# Mutating an antibody Fv against firefly protein sleepless

The target is protein sleepless from Lampyrinae, possibly a single domain of it: MNLKFTFSLLMLLFSLHSAHSIKCWDCRSDFDPKCGHPFDNSTFPITDCNFIDTFQGKSKGCRIMKKKENDIWIYNRSCAPPEEPQFDSERALCSNSNVECHTCYKNGCNSF

The starting antibody Fv is: VH: QVQLQESGPGLVAPSQSLSITCTVSGFSLTDYNVNWVRQPPGKGLEWLGMISFTGNTGYNSALKSRLSISKDNSKSQVFLKMNSLHTDDTARYYCARSWWSPIDYWGQGTTLTVSS VL: DIVLTQSPASLSASVGETVTITCRASGNVFLSLAWYQQKQGKSPQLLVYYEKVLADGVPSRFSGSGSGTQYSLKINSLQPDDFGSYYCQHHERRSWTFGGGTKLEIK

The two are predicted to dock like this:
């Protein structure tokens, strides 16, 4: 096997891995009502989850959380964390009647 | 087993620079963020800054001009540098791991005394 | 940046009593509120996260509550080991802040 071919294949695989990072909307409706429902993404940049400070490059999805406060739903759109055993409690928290959560696994999917 | 351990000079004169090293084990610096937090004697916790798993940094805005955080992933070390020390910088300095914030593991801390 | 104001700054209570420590935020924290316990001479330890989820190994006599900008840590049936300082923390949106702390002293 040619060494230059194997090196080029490895660089290609590395590039493909980087190109497959998940991209998600990142906003809150209490800061900007366009983040609420219906979602108006016209003023928000999409976020690459591999490059935000609080997420490892292991994020594979996007998330919508909404929390009811004073009879008003507040939306939080973000990258979803990978499932980690020590903090898997987010699923238990999201079962609360005042909190709704949705996870999805395509670029920009947290728009609904 | 997750551990963080701080190592620093203990005593430094005013106007000099501080350098503290945090050595971590039980996890990779490419998977977690590391925070720096200080606590003056008898006072509360003050967040200084962080370095993310990707190497991005964030700093407490009041201290930003004097702080620098860096890391060496291969040595499992995180570095805090602070310039132009004052006696008010006397505190215990902690390094601490986070993933989804909150901070889940703290070092024991190392005491810095700034005195002439 | 979100500012956290804890109250009271200190309190004394007897073993077996129930106490409540409060944390007021200058803006909505949206689940990103944690509580830490610091026993004298020791490093802080995570107690509660996501407003009300207990960290592993934390007794159920501790509970977090609140919403929006008003949050509380409740400690039922105080034990001698609960003496120390308690801190709330906001930990999202790169605006990381601690409350000023509450010192709990046993009468």
């Amino acid at each position: 096997m040619n060494l230059k071919f194997t090196f080029s294949l490895l660089m290609l695989l590395f590039s493909l891995h980087s190109a497959h990072s998940i991209k998600c909307w990142d906003c809150r409706s209490d800061f900007d009502p366009k983040c609420g429902h219906p979602f108006d993404n016209s003023t928000f940049p999409i976020t690459d989850c591999n490059f935000i400070d609080t997420f490892q490059g292991k994020s594979k999805g996007c998330r919508i959380m909404k929390k009811k406060e004073n009879d008003i739903w507040i939306y939080n759109r973000s990258c979803a964390p990978p499932e980690e055993p020590q903090f898997d409690s987010e699923r238990a928290l999201c079962s609360n009647s005042n909190v709704e959560c949705h996870t999805c696994y395509k670029n920009g999917c947290n728009s609904f | 087993q997750v551990q963080l351990q701080e190592s620093g000079p203990g005593l430094v004169a005013p106007s000099q620079s501080l350098s503290i090293t945090c050595t971590v084990s039980g996890f990779s610096l490419t998977d977690y963020n590391v925070n720096w937090v200080r606590q003056p004697p008898g006072k509360g916790l003050e967040w200084l800054g962080m370095i993310s798993f990707t190497g991005n940094t964030g700093y407490n805005s009041a201290l930003k001009s004097r702080l620098s955080i860096s890391k060496d992933n291969s040595k499992s070390q995180v570095f805090l540098k602070m310039n132009s020390l004052h006696t008010d910088d006397t505190a215990r300095y902690y390094c601490a791991r986070s993933w989804w914030s909150p901070i889940d593991y703290w070092g024991q801390g190392t005491t810095l005394t700034v005195s002439s | 940046d979100i500012v956290l104001t804890q109250s009271p700054a200190s309190l004394s209570a007897s073993v077996g009593e129930t106490v409540t420590i409060t944390c007021r935020a200058s803006g909505n924290v949206f689940l990103s509120l944690a509580w830490y316990q610091q026993k004298q001479g020791k490093s802080p330890q995570l107690l509660v996260y996501y407003e009300k989820v207990l960290a592993d190994g934390v007794p159920s006599r501790f509970s977090g509550s609140g919403s929006g900008t008003q949050y509380s840590l409740k400690i039922n049936s105080l034990q001698p080991d609960d003496f120390g300082s308690y801190y709330c923390q906001h930990h999202e949106r790169r605006s990381w802040t601690f409350g000023g702390g509450t010192k709990l002293e046993i009468k």

The site includes an exposed target stretch from Asn50 to Lys58, strands carrying Met65, Lys67, Glu69 and Ile74, and a partly hydrophobic region running from Pro81 to Val99. Numbering is sequential along each chain, with no antibody scheme applied.

All structures and binding changes here come from a model's prediction of each interface, not from measurement. Each variant is compared with its parent, the best design so far.

## 1. Light-chain N28Q

N28Q in CDR-L1 ranks lower than the parent and is dropped. Light-chain Asn28 hydrogen-bonds to target Glu69 and, through its backbone, to target Arg28. Glutamine offers the same amide one carbon farther out, but this variant cannot be placed reliably on the target, so its contacts give no explanation.

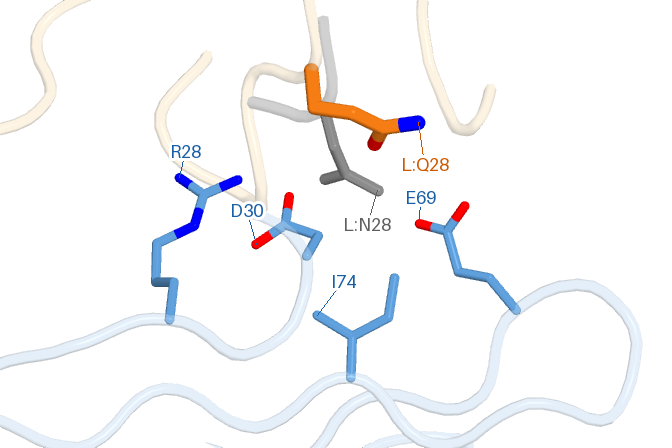
Light-chain N28Q, with the old side chain gray, the new one orange, and target Arg28, Asp30, Glu69 and Ile74 blue. The close-ups each come from a single predicted structure, whose polar contacts are dashed; a bond that most other predictions lack is treated as absent in the text.

## 2. Heavy-chain N33G

Predicted affinity increases with N33G in CDR-H1, and this variant becomes the parent. The asparagine only grazes target Asp53, and glycine makes no lasting contact. Nearby, heavy-chain Phe53 and Thr54 now settle against target Asn50, with Thr54 also bonding to its backbone, while light-chain Leu31 leaves target Leu93. Removing the side chain may give CDR-H2 room to approach.

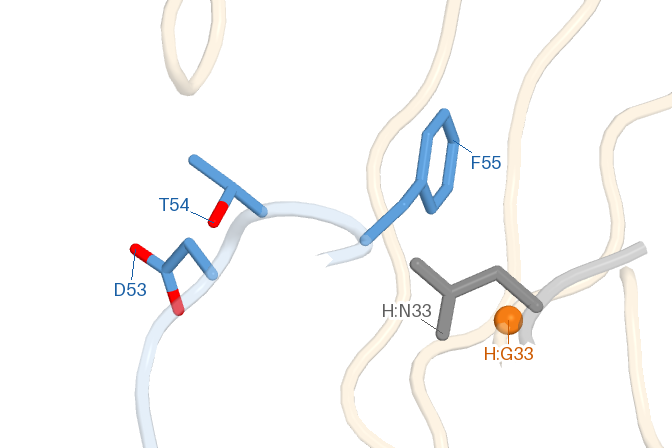
Heavy-chain N33G beside target Asp53, Thr54 and Phe55.

## 3. Light-chain N28E

The N28E variant is predicted to bind more weakly, so the parent stays. Glutamate keeps the backbone hydrogen bond to target Arg28 and gains a salt bridge with target Lys67, but puts a negative charge beside target Glu69, formerly a hydrogen-bond partner. The pose shifts, and the heavy chain loses its packing against target Asn50. Repulsion and displacement plausibly outweigh the new ion pair.

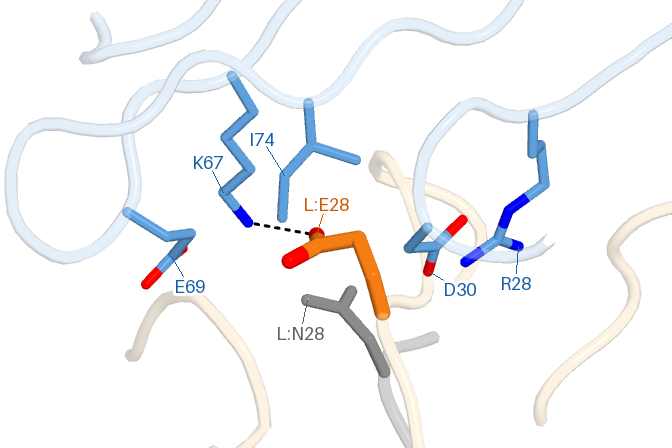
Light-chain N28E among target Arg28, Asp30, Lys67, Glu69 and Ile74.

## 4. Heavy-chain T30A

T30A in CDR-H1 leaves predicted affinity about the same and is not kept. Alanine gives up only a glancing contact with target Lys58. Meanwhile, heavy-chain Ser98 takes over from heavy-chain Phe53 in packing against target Gln56, apparently an even exchange.

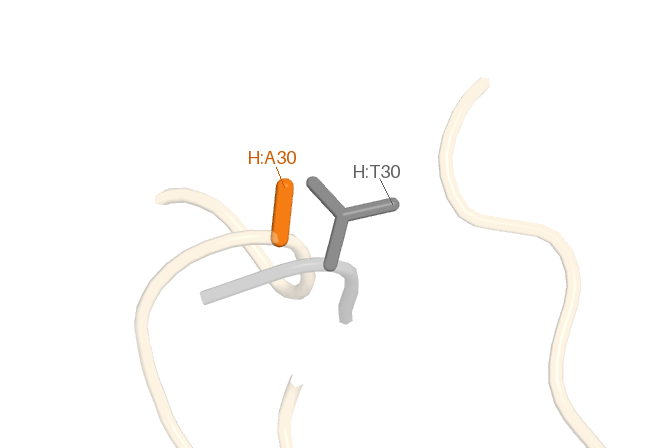
Heavy-chain T30A, with no target residue near enough to show.

## 5. Heavy-chain W100F

The predicted effect of W100F in CDR-H3 is negative, and tryptophan stays. Heavy-chain Trp100 lies against target Gln56 to Ser59 and Cys79 to Pro82, hydrogen-bonding to the backbone of target Gly57 and Lys58. Phenylalanine covers a smaller patch, made of target Phe55, Gln56, Gly57 and Pro82, and lacks the indole NH. Both ring size and hydrogen bonding probably matter.

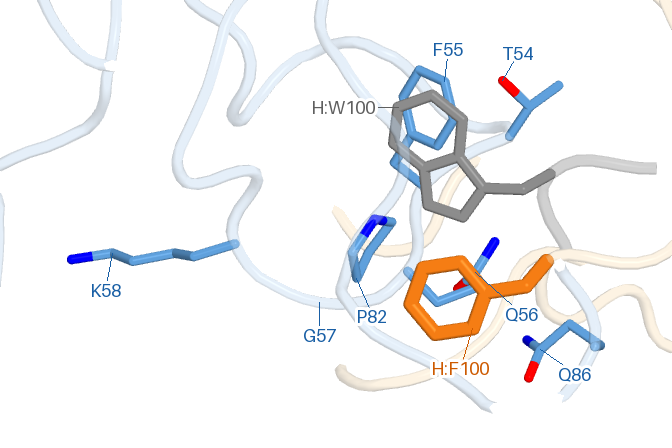
Heavy-chain W100F with target Thr54 to Lys58, Pro82 and Gln86.

## 6. Heavy-chain V34I

V34I in CDR-H1 ranks about level with the parent, which is retained. Neither valine nor isoleucine consistently reaches the target, so the extra carbon seems to offer the interface nothing.

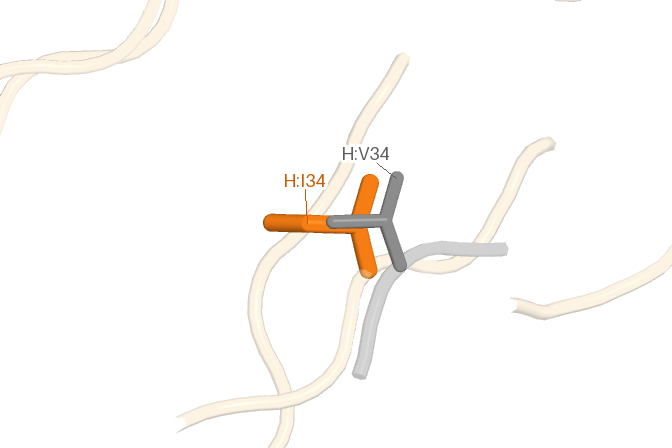
Heavy-chain V34I, with no target residue within drawing distance.

## 7. Light-chain E51D

Predicted affinity decreases with E51D in CDR-L2, and the mutation is discarded. Aspartate preserves glutamate's salt bridge with target Lys67. Light-chain Leu31 even regains target Leu93, and light-chain Arg93 adds a hydrogen bond to target Asn76. The contacts do not explain the decline, though a shorter acid might reach the lysine with poorer geometry.

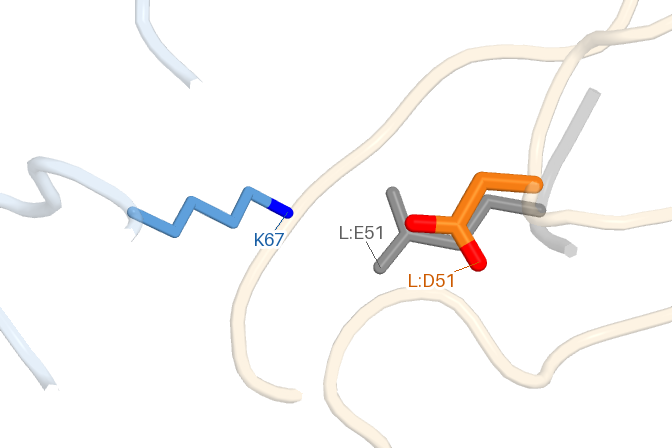
Light-chain E51D next to target Lys67.

## 8. Light-chain K52F

With K52F in CDR-L2, the Fv is predicted to bind more tightly, and the mutation joins heavy-chain N33G in the parent. Lysine merely brushes target Leu93 and Asn96, whereas phenylalanine rests against them and target Val99. Light-chain Leu31 and Val53 also pick up target Leu93 and Ala92, respectively. Covering this largely nonpolar patch appears to outweigh the loss of the CDR-H2 contacts with target Asn50.

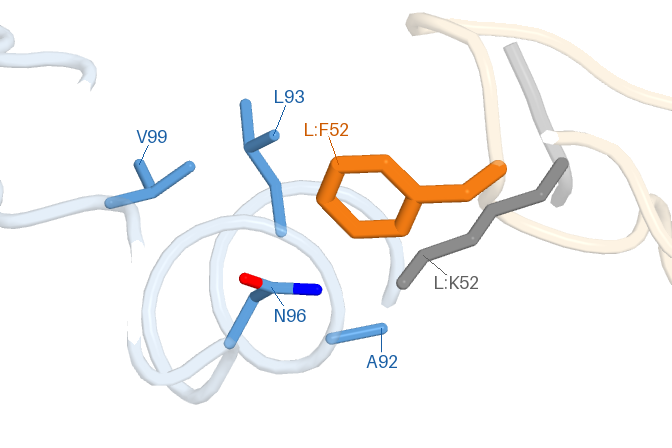
Light-chain K52F with target Ala92, Leu93, Asn96 and Val99.

## 9. Heavy-chain S52T

S52T in CDR-H2 has an essentially neutral predicted effect and is left out. Serine skims target Phe55, and threonine extends that faint contact to target Asp53 and Gln56. The added methyl probably buries too little surface to matter.

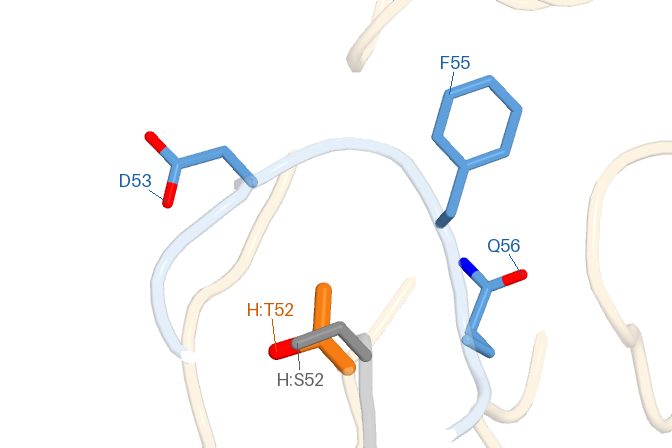
Heavy-chain S52T near target Asp53, Phe55 and Gln56.

## 10. Heavy-chain N56R

The ranking hardly moves with N56R in CDR-H2, so the parent stands. Asparagine sits at the fringe of target Phe51 and Ile52. Arginine hydrogen-bonds to the backbone of target Phe51 and forms a salt bridge with target Asp53. The cost of desolvating and ordering a long, charged side chain may cancel those gains.

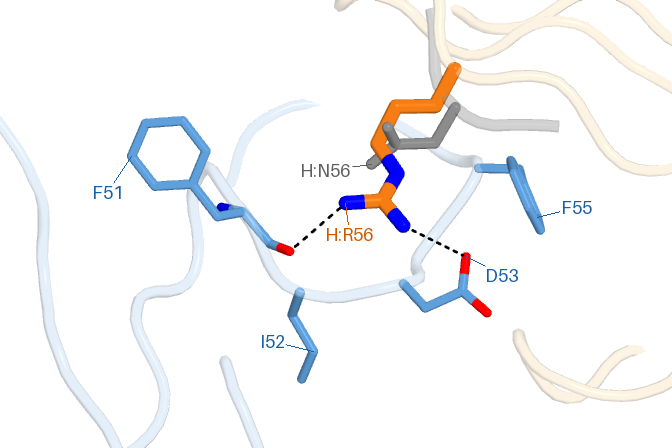
Heavy-chain N56R alongside target Phe51, Ile52, Asp53 and Phe55.

## 11. Light-chain F52T

F52T ranks lower, and phenylalanine remains. Threonine loses the ring's packing against target Leu93, Asn96 and Val99, and light-chain Leu31 also lets go of target Val99. The CDR-H2 contacts with target Asn50 return but evidently do not compensate. Together with the lysine result, this suggests that the position needs hydrophobic bulk.

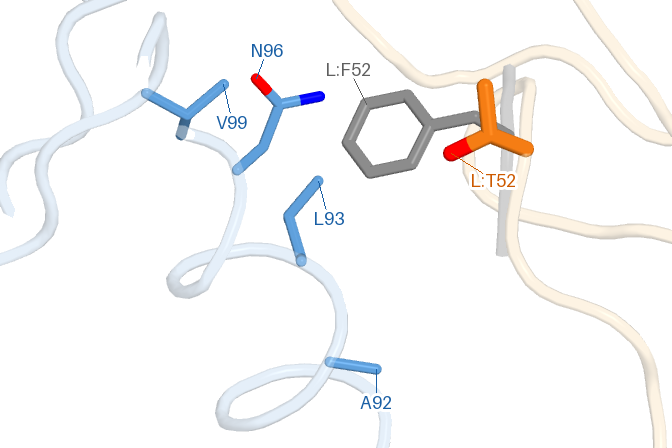
Light-chain F52T with target Ala92, Leu93, Asn96 and Val99.

## 12. Heavy-chain D104P

D104P in CDR-H3 has a positive predicted effect and is carried forward. Neither aspartate nor proline holds a contact with the target, so the benefit looks indirect. Heavy-chain Asp31 and Gly33 gain backbone-to-backbone hydrogen bonds with target Lys58 and Gln56, respectively, and heavy-chain Asn35 also bonds to target Gln56. Heavy-chain Trp100 gives up packing against target Gly57 and Ala80. Proline restricts the backbone and removes a charge, either of which could reshape CDR-H3 and let the target loop sit closer to CDR-H1.

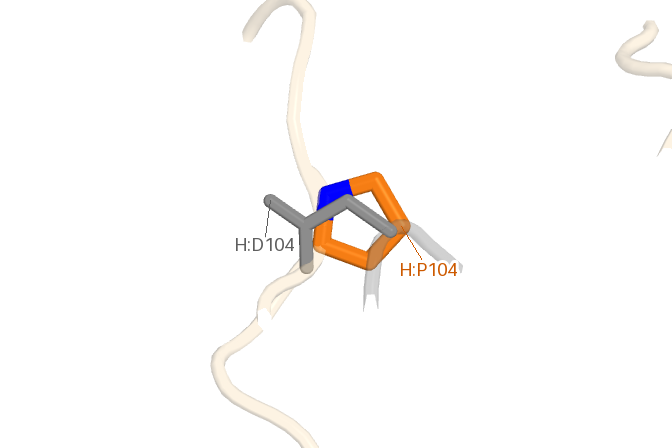
Heavy-chain D104P, with no target residue close enough to appear.

## 13. Heavy-chain Y105H

Predicted affinity holds roughly steady with Y105H in CDR-H3, which is not adopted. Tyrosine hydrogen-bonds to target Gln86, while the shorter histidine finds no stable partner. That bond seems dispensable, perhaps because water can replace it.

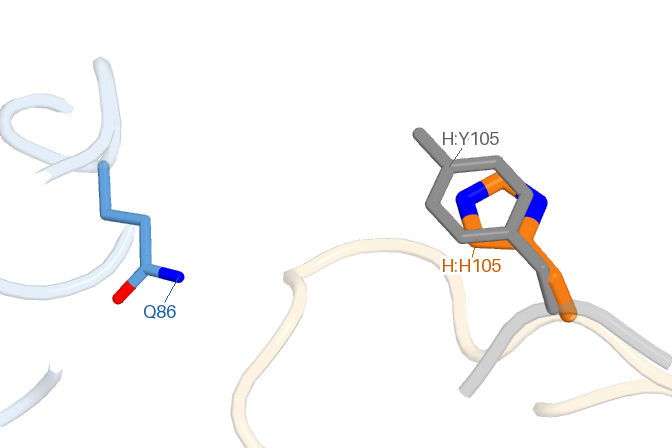
Heavy-chain Y105H near target Gln86.

## 14. Heavy-chain R97L

R97L in CDR-H3 ranks much like the parent and is set aside. Arginine makes only marginal contact with target Glu84, and leucine has no persistent contact. Despite their opposite charges, the original pair probably contributes little.

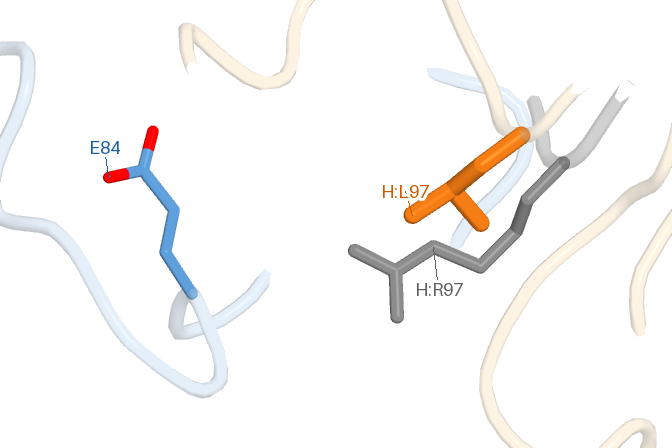
Heavy-chain R97L near target Glu84.

## 15. Light-chain F30T

F30T in CDR-L1 makes little difference to predicted binding, and the parent is unchanged. Phenylalanine spans target Met65, Lys66, Lys67, Ile74 and Asn76, of which threonine keeps only Lys67. Other losses include the bond from light-chain Asn28 to target Glu69. New contacts may compensate: heavy-chain Trp99 meets target Pro81, heavy-chain Tyr105 meets target Phe87, and light-chain Tyr50 hydrogen-bonds to target Arg63.

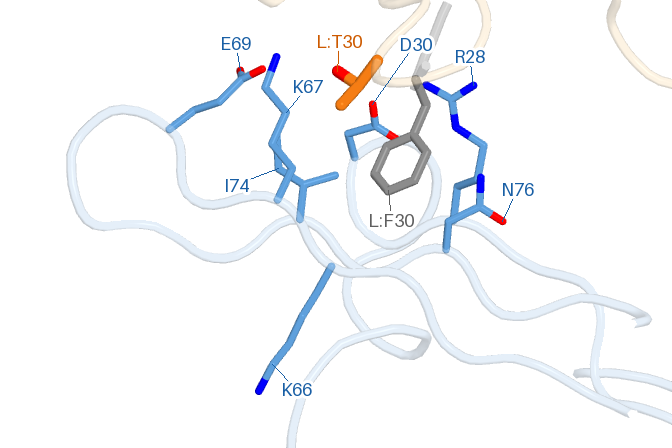
Light-chain F30T among target Arg28, Lys66, Lys67, Glu69, Ile74 and Asn76.

## 16. Light-chain F30W

The F30W variant is predicted to bind more weakly and is dropped. Tryptophan keeps phenylalanine's partners and adds target Arg28. However, the backbones of light-chain Asn28 and Gly68 lose their hydrogen bonds to target Arg28 and Glu69, respectively. Since the smaller threonine is tolerated, crowding by the larger ring is a reasonable explanation.

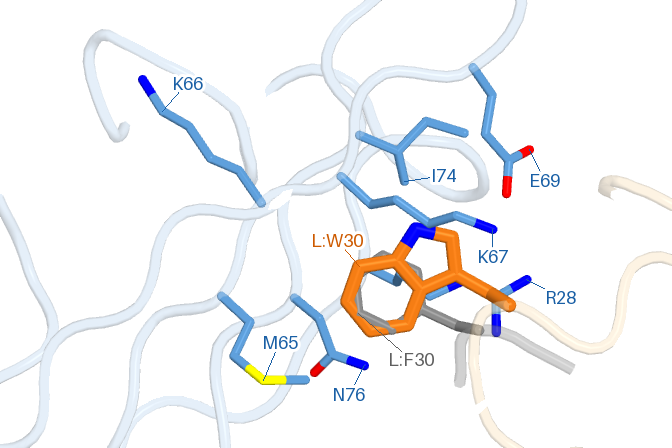
Light-chain F30W among target Arg28, Met65, Lys67, Glu69, Ile74 and Asn76.

## The final design and what the predictions favor

The best design combines heavy-chain N33G and D104P with light-chain K52F: VH: QVQLQESGPGLVAPSQSLSITCTVSGFSLTDYGVNWVRQPPGKGLEWLGMISFTGNTGYNSALKSRLSISKDNSKSQVFLKMNSLHTDDTARYYCARSWWSPIPYWGQGTTLTVSS VL: DIVLTQSPASLSASVGETVTITCRASGNVFLSLAWYQQKQGKSPQLLVYYEFVLADGVPSRFSGSGSGTQYSLKINSLQPDDFGSYYCQHHERRSWTFGGGTKLEIK

It ranks far higher than the starting Fv, although confidence in its predicted interface is moderate.

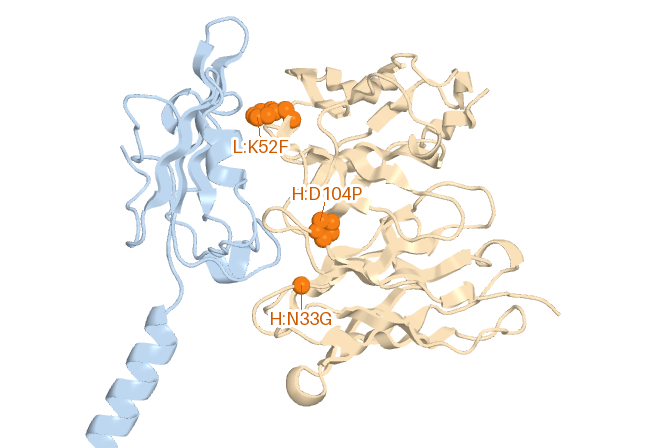
The whole final complex, with the target pale blue, the Fv pale orange, and side chains that differ from the start as orange spheres.

On the light chain, the predictions favor a hydrophobic ring at position 52 against target Leu93 and Val99, glutamate at 51 for target Lys67, and asparagine at 28 beside target Glu69. Light-chain position 30 accepts phenylalanine or threonine.

On the heavy chain, they favor tryptophan at 100 near target Pro81, along with glycine at 33 and proline at 104. The latter two seem to work through loop shape, helping CDR-H1 pair with the backbone of target Gln56 and Lys58. An added salt bridge from heavy-chain position 56 brings no clear predicted gain.

The models argue against lysine or threonine at light-chain 52, a negative charge at light-chain 28, and extra bulk at light-chain 30. Conservative swaps also deserve caution: light-chain N28Q, light-chain E51D and heavy-chain W100F each preserve the side chain's general chemistry, yet all lower predicted affinity.